# Designing a minibinder against a Pseudomonas RelE/ParE toxin

How does a small protein grip a helix that offers little to hold? The site on this Pseudomonas type II toxin-antitoxin toxin, of the RelE/ParE family, mixes alanines and a glycine with a few bulky and charged side chains. A binder has to cover the shallow, greasy stretches while accommodating the polar groups around them.

The target: MSKKKYTVILANTAQFSIENQIQFLAGHAPTEVSQAAAYGHVMPLVDQVVSLLGAAPNAYPVAPELAKLGITKFRRLLVENFRVFYEVNELSLTVTVILFINQRQSVERALVDYAILGSLP

The starting binder, a helical design of 83 residues: ESALELLIHLIKPKSEEEAEEASRELRKNYKPTEQERKDTEEGLEEYKEEGKNAPPIKRKYIKNAIEAFELLKEIEEEEEEEQ

Structure prediction before any mutation:
């Protein structure tokens, strides 16, 4: 029995949210050193997410925060203090990550903020 | 290249040559501010703590980051002694 392997894509919204996490961790008045430290804390988690979702994207539940809003196409993965929202395309064997946010951030606000950016070219 | 770009090359190098060049450039060009000295100490402490129970996928990142921040501390101490 062959095991499916998925290609993981970080949508522009996910990339923007990852950059925002790095900037948030770098602090209010960041230096190049604090930005590098933030990079080194966030990027291993991103690599871990890519690895986990490439191997078993259906192992994680439909995102309950989004289901409450009537949005059921996204699943959620928890890694440390971050929530990762993504969707699976079984025809293309592709996982598209749409958000990478801290557990303290509002998912509703993130959807509004990043949906606006996604509607701009 | 900026100190941030050089540190990224050390934390996630594409090759050993990239990491070696970044180290040389950092030793040559990095001029720490007072805030950067504080950020180096804080960052190094956080990486060492994170490394105690790090999963395998993170261990190489943490090792590279500790080495990069120890290099920063070495440069910072040398500059402090020149005063």

The site runs from about A29 to Q48 of the target and includes nearby E80. Each mutant is made from the template, meaning the best design so far, and compared with it. All structures and outcomes here are computer predictions, with nothing measured at the bench.

1. The first mutant swaps E to T at position 36 and F to V at position 69. Its predicted affinity falls sharply relative to the template. In the third helix, binder E36 lies against target T31 and V33, while in the fourth, F69 covers target V33 and A37. Both replacements are smaller and may leave V33 poorly covered, but the mutant has no reliable pose to check.

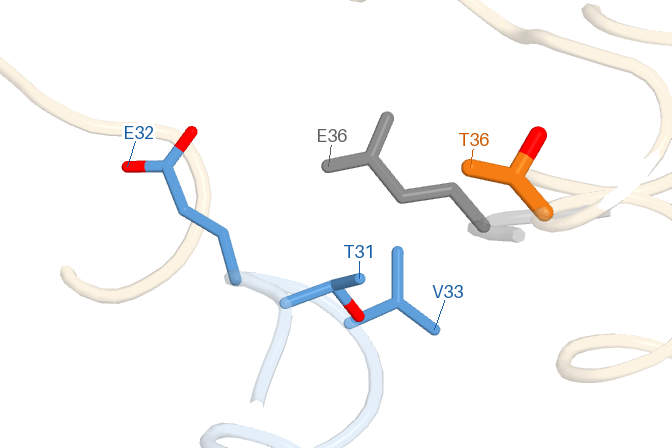
E to T at position 36, overlaid on the template's pose near target T31, E32 and V33, with the old side chain gray, the new one orange and the target blue. The close-ups each come from a single predicted structure, whose polar contacts are dashed; the text counts only contacts that most of the models share.

2. Next is L to N at position 4. According to the structural model, this greatly decreases binding. Binder L4, in the first helix, rests on target E32, Q35 and A36. Asparagine is shorter and polar, and probably cannot supply the same nonpolar surface.

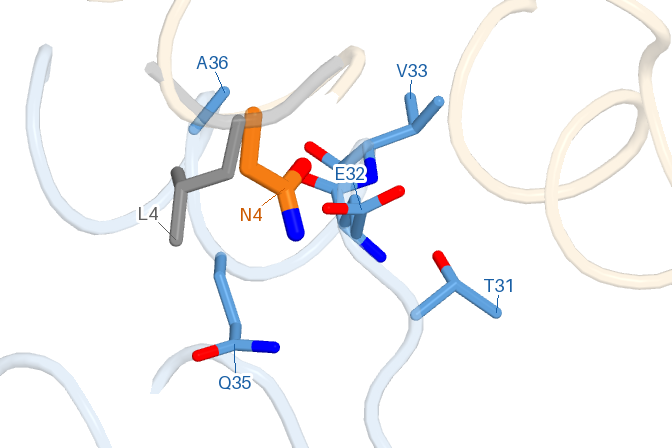
L to N at position 4, overlaid on the template's pose near target E32, Q35 and A36.

3. With I to K at position 8, the modelled interaction is much weakened. Binder I8 leans on target Y39. A flexible, charged chain is likely a poor substitute for a compact hydrocarbon against that ring.

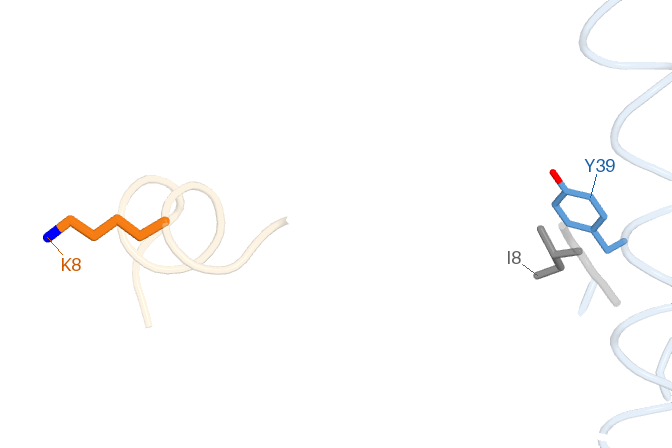
I to K at position 8, overlaid on the template's pose beside target Y39.

4. For L to K at position 4 with Y to A at position 47, predicted affinity drops steeply. Binder Y47, in the third helix, lies across target A37, G40 and H41 and hydrogen-bonds to the backbone of A37. Alanine can do little of that, and lysine puts a charge where L4 packs, so either swap could be responsible.

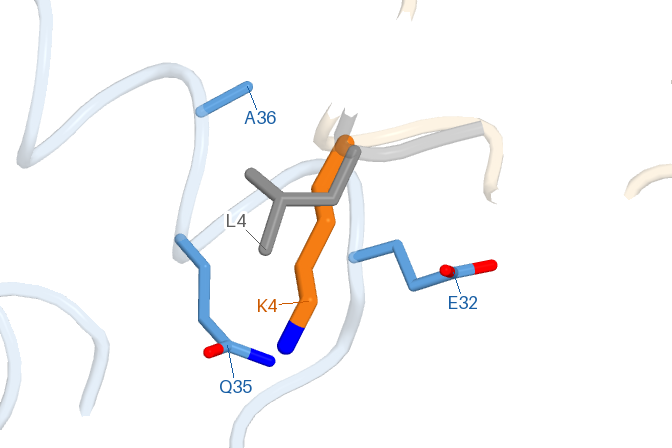
L to K at position 4, overlaid on the template's pose near target E32, Q35 and A36.

5. This mutant combines Q to K at position 35 with I to Y at position 57. The model predicts increased binding. Binder Q35 touches target T31, and the lysine reaches A29 as well. In the fourth helix, I57 meets only target Q48, whereas tyrosine also spreads over P44 and L45 and hydrogen-bonds to E80. A ring with a polar tip suits that mixed surface, though the credit cannot be divided between the swaps. Both enter the template.

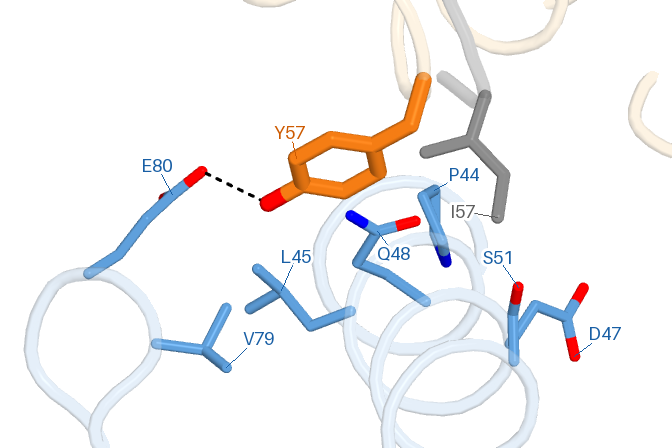
I to Y at position 57, with target P44, L45, Q48 and E80 among the residues around it.

6. After A to S at position 65, the computed interaction is far weaker. Binder A65 makes no lasting contact with the target, so the contacts offer no explanation. Serine might disturb the fourth helix or its packing within the binder.

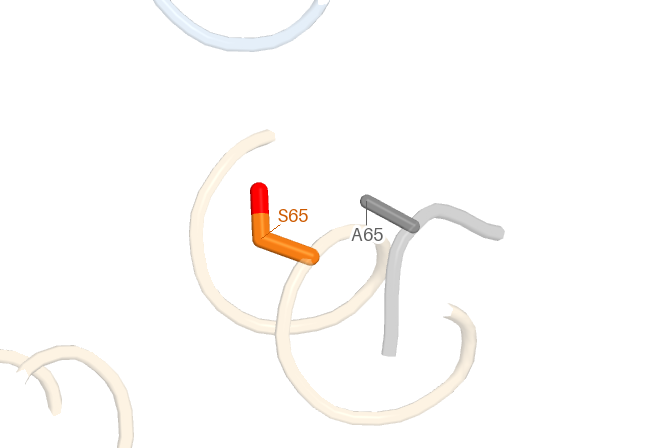
A to S at position 65, overlaid on the template's pose, with no target residue close enough to draw.

7. For E to H at position 50, predicted affinity rises. Binder E50, in the third helix, hydrogen-bonds to target H41, and the histidine packs against that residue instead. Binder I11 also shifts its contact from target G40 to A36. Ring-to-ring contact may be worth more here than a hydrogen bond that competes with water. H50 joins the template.

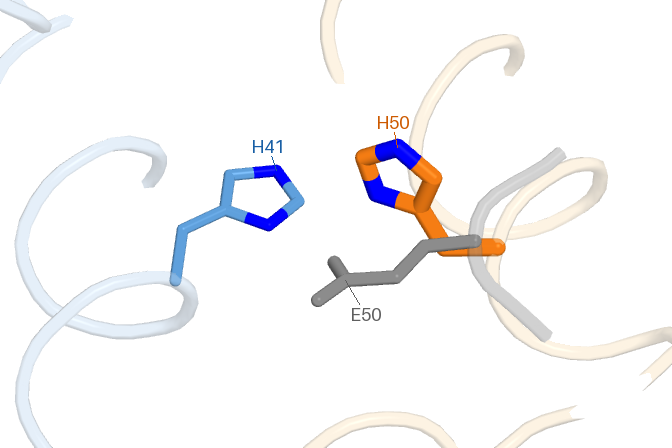
E to H at position 50, beside target H41.

8. Now I to K at position 8 is paired with Y to F at position 47. In the model, binding decreases greatly. Phenylalanine keeps the ring but lacks the hydroxyl that bonds to the backbone of target A37. Since the lysine was already very costly alone, this says little about that hydroxyl.

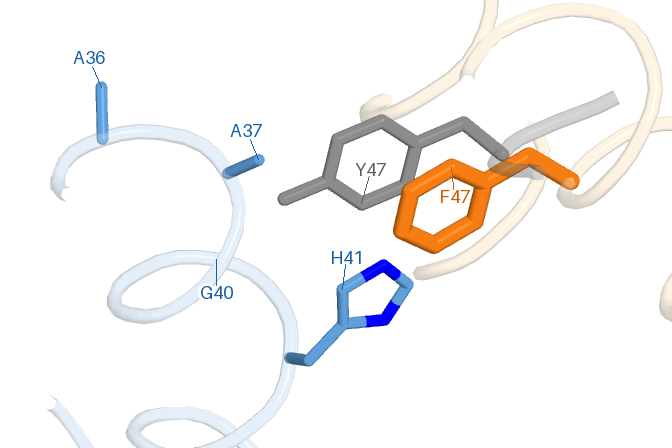
Y to F at position 47, overlaid on the template's pose near target A36, A37, G40 and H41.

9. With E to D at position 36, the predicted interaction weakens severely. Aspartate keeps the negative charge near target E32 but has less chain to lay against T31 and V33. Length may therefore matter, which would also fit the earlier threonine mutant.

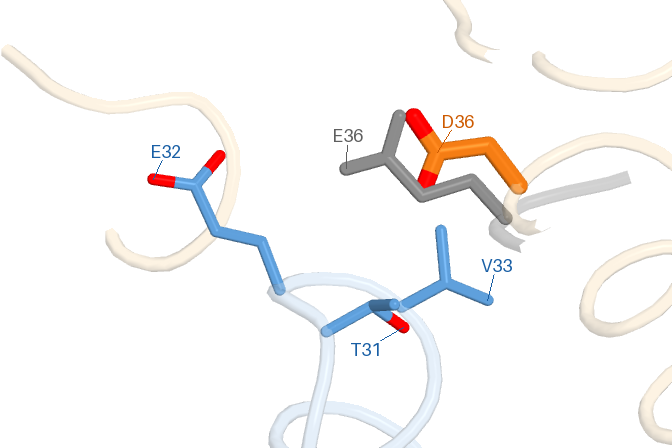
E to D at position 36, near target T31, E32 and V33.

10. For L to A at position 4 with I to L at position 11, expected affinity falls, though less drastically than in the other losses so far. Binder A4 keeps its backbone hydrogen bond and packing with target E32 but no longer reaches Q35 or A36. Binder I11 sits on target A36 and Y39, which leucine only grazes. Farther away, binder K58 gains contact with target L45, while Y61 loses target M43 and its hydrogen bond to D47. A looser first helix may shift the whole binder.

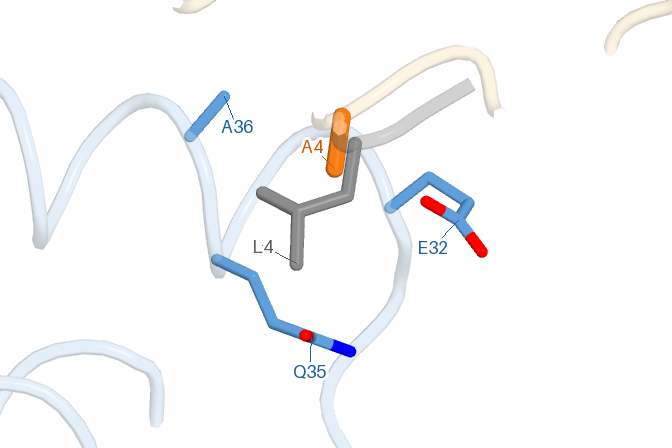
L to A at position 4, near target E32, Q35 and A36.

11. The next swaps are I to L at position 8 and K to M at position 58. The structural model predicts much poorer binding. Methionine cannot form the salt bridge from binder K58 to target E80, and leucine changes the shape presented to target Y39. Either could account for the loss.

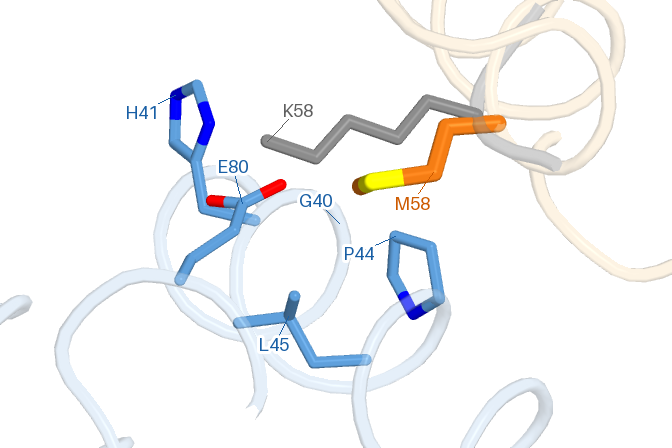
K to M at position 58, overlaid on the template's pose near target P44, L45 and E80.

12. In the mutant with Y to F at position 61, the modelled interaction is greatly weakened. Binder Y61, in the fourth helix, nestles against target M43, P44 and D47 and hydrogen-bonds to D47. Only the hydroxyl is removed, which suggests that this bond matters.

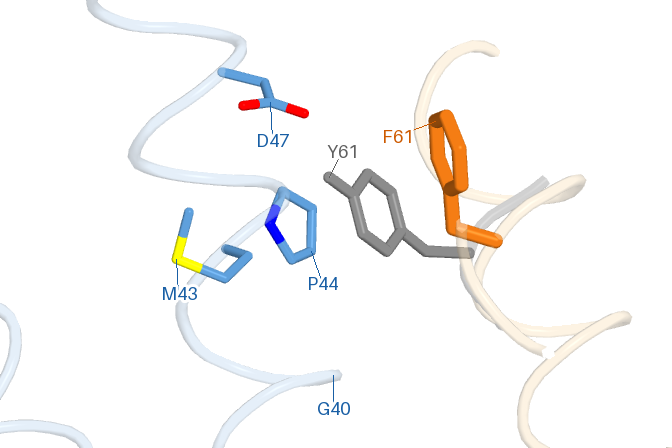
Y to F at position 61, overlaid on the template's pose near target M43, P44 and D47.

13. For F to M at position 69, predicted affinity falls a long way. Methionine is still hydrophobic, but like the valine tried earlier it lacks a broad, rigid face. The ring of binder F69 probably covers target V33 and A37 better, and it may also support the binder's own core.

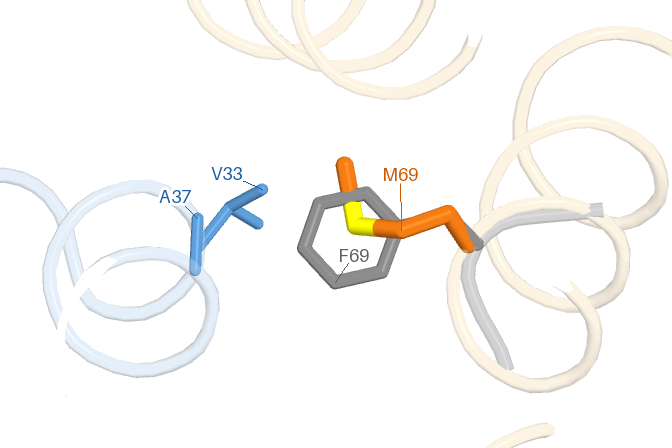
F to M at position 69, overlaid on the template's pose near target V33 and A37.

14. Here T to L at position 40 accompanies Y to F at position 61. According to the model, binding is sharply reduced. Binder T40 only brushes target V33. Leucine there does not make up for the missing Y61 hydroxyl, and its own effect is unknown.

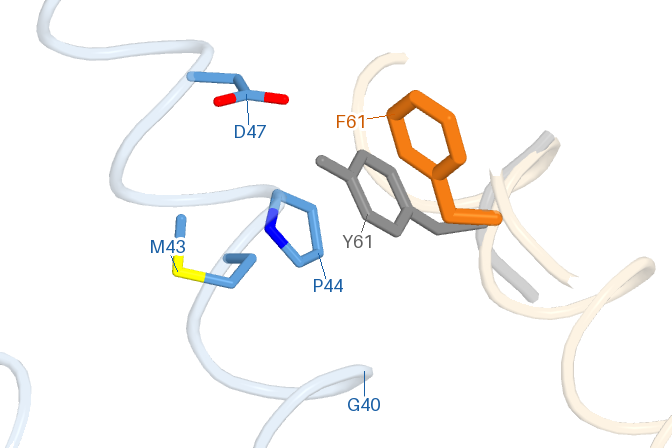
Y to F at position 61, overlaid on the template's pose near target G40, M43, P44 and D47.

15. With L to E at position 7, the computed interaction becomes far weaker. Binder L7 covers target A36, whose methyl group offers nothing to a carboxylate. Repulsion from nearby target E32 may add to the cost.

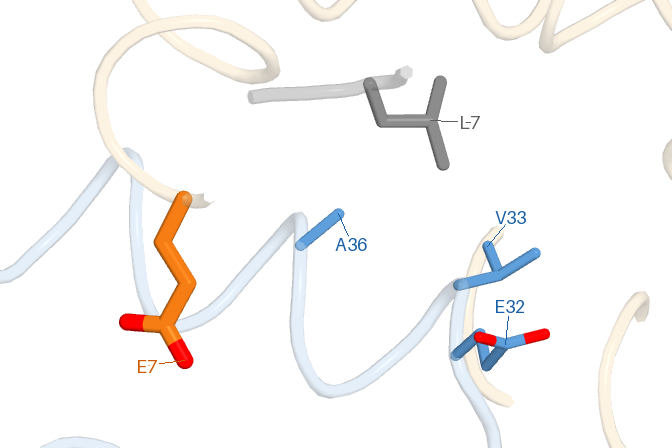
L to E at position 7, overlaid on the template's pose near target E32, V33 and A36.

16. For Y to S at position 61, expected affinity drops heavily. Serine has a hydroxyl, but it is probably too short to reach target D47 or cover M43 and P44. Together with the phenylalanine result, this suggests a need for both ring and hydroxyl.

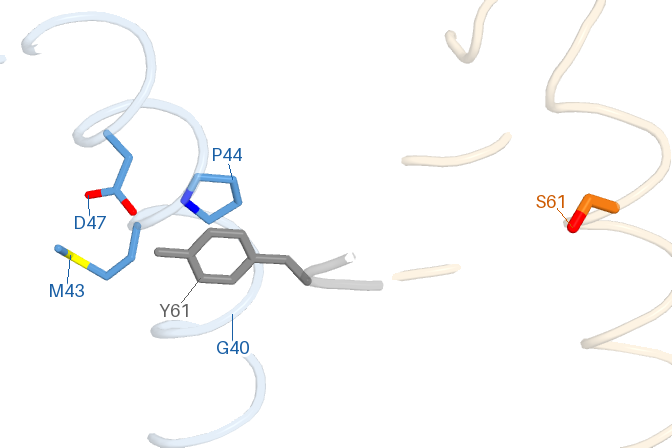
Y to S at position 61, overlaid on the template's pose near target M43, P44 and D47.

17. Swapping Y to I at position 47 greatly decreases binding in the model. Target G40 has no side chain, leaving room for a flat ring between A37 and H41. Branched isoleucine likely fits that space poorly, and like alanine and phenylalanine it cannot form the side-chain hydrogen bond to the A37 backbone.

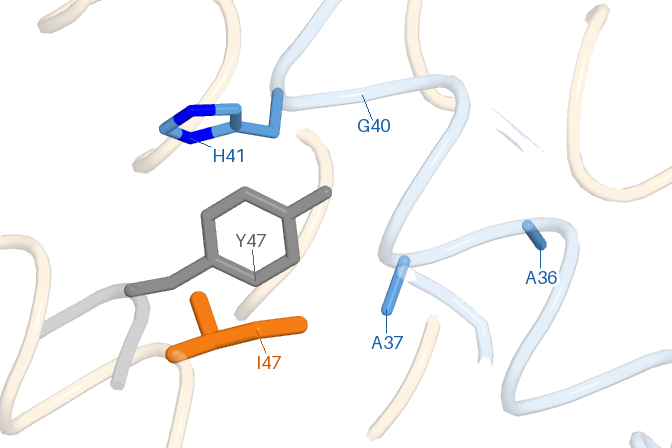
Y to I at position 47, near target A36, A37, G40 and H41.

18. With H to Q at position 50 and Y to F at position 61, the predicted interaction is much weakened. Glutamine gives up the ring that meets target H41, but the swap at binder position 61 is very costly alone, so glutamine cannot be judged separately.

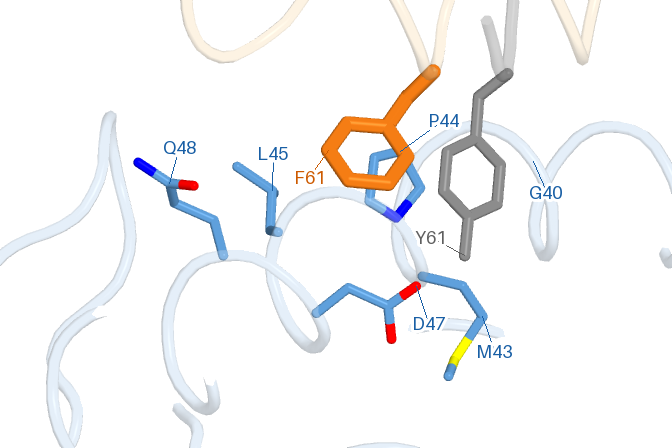
Y to F at position 61, overlaid on the template's pose near target M43, P44, L45 and D47.

The best design overall is mutant 7, carrying Q to K at position 35, I to Y at position 57 and E to H at position 50. It is predicted to bind far better than the start, with a confidently modelled interface in which binder K35 also hydrogen-bonds to the backbone of target A29.

Its sequence: ESALELLIHLIKPKSEEEAEEASRELRKNYKPTEKERKDTEEGLEEYKEHGKNAPPYKRKYIKNAIEAFELLKEIEEEEEEEQ

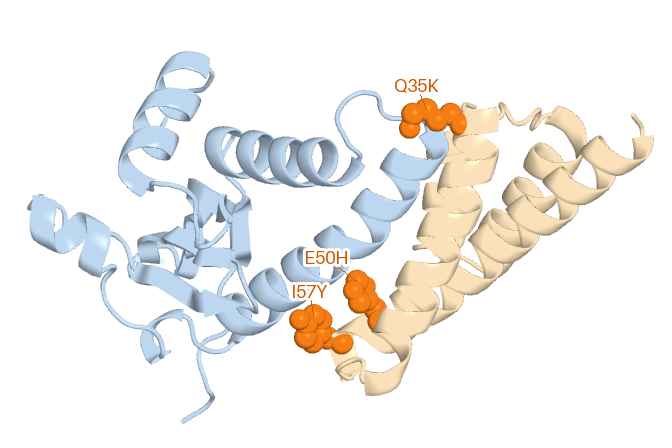
The final complex, with the target pale blue, the binder pale orange and the side chains that differ from the start as orange spheres.

The predictions favor nonpolar cover for the target's A36 and Y39, supplied by binder L4, L7, I8 and I11. They favor rings along the rest of the helix: binder F69 over target V33 and A37, Y47 over G40, and H50 against H41. Around target P44, they favor tyrosines that pack and also bond to an acid, with binder Y61 reaching D47 and Y57 reaching E80. Long side chains at binder positions 35 and 36 suit the end near target T31, and K58 pairs with target E80, although K35, Y57 and K58 were never tested alone.

The changes to avoid, by these predictions, are polar or charged side chains at binder positions 4, 7 and 8, a shorter residue at 36, serine at 65, and loss of the ring at 47, 61 or 69. Even swaps that look conservative, such as removing the hydroxyl of binder Y61, can carry a large predicted cost.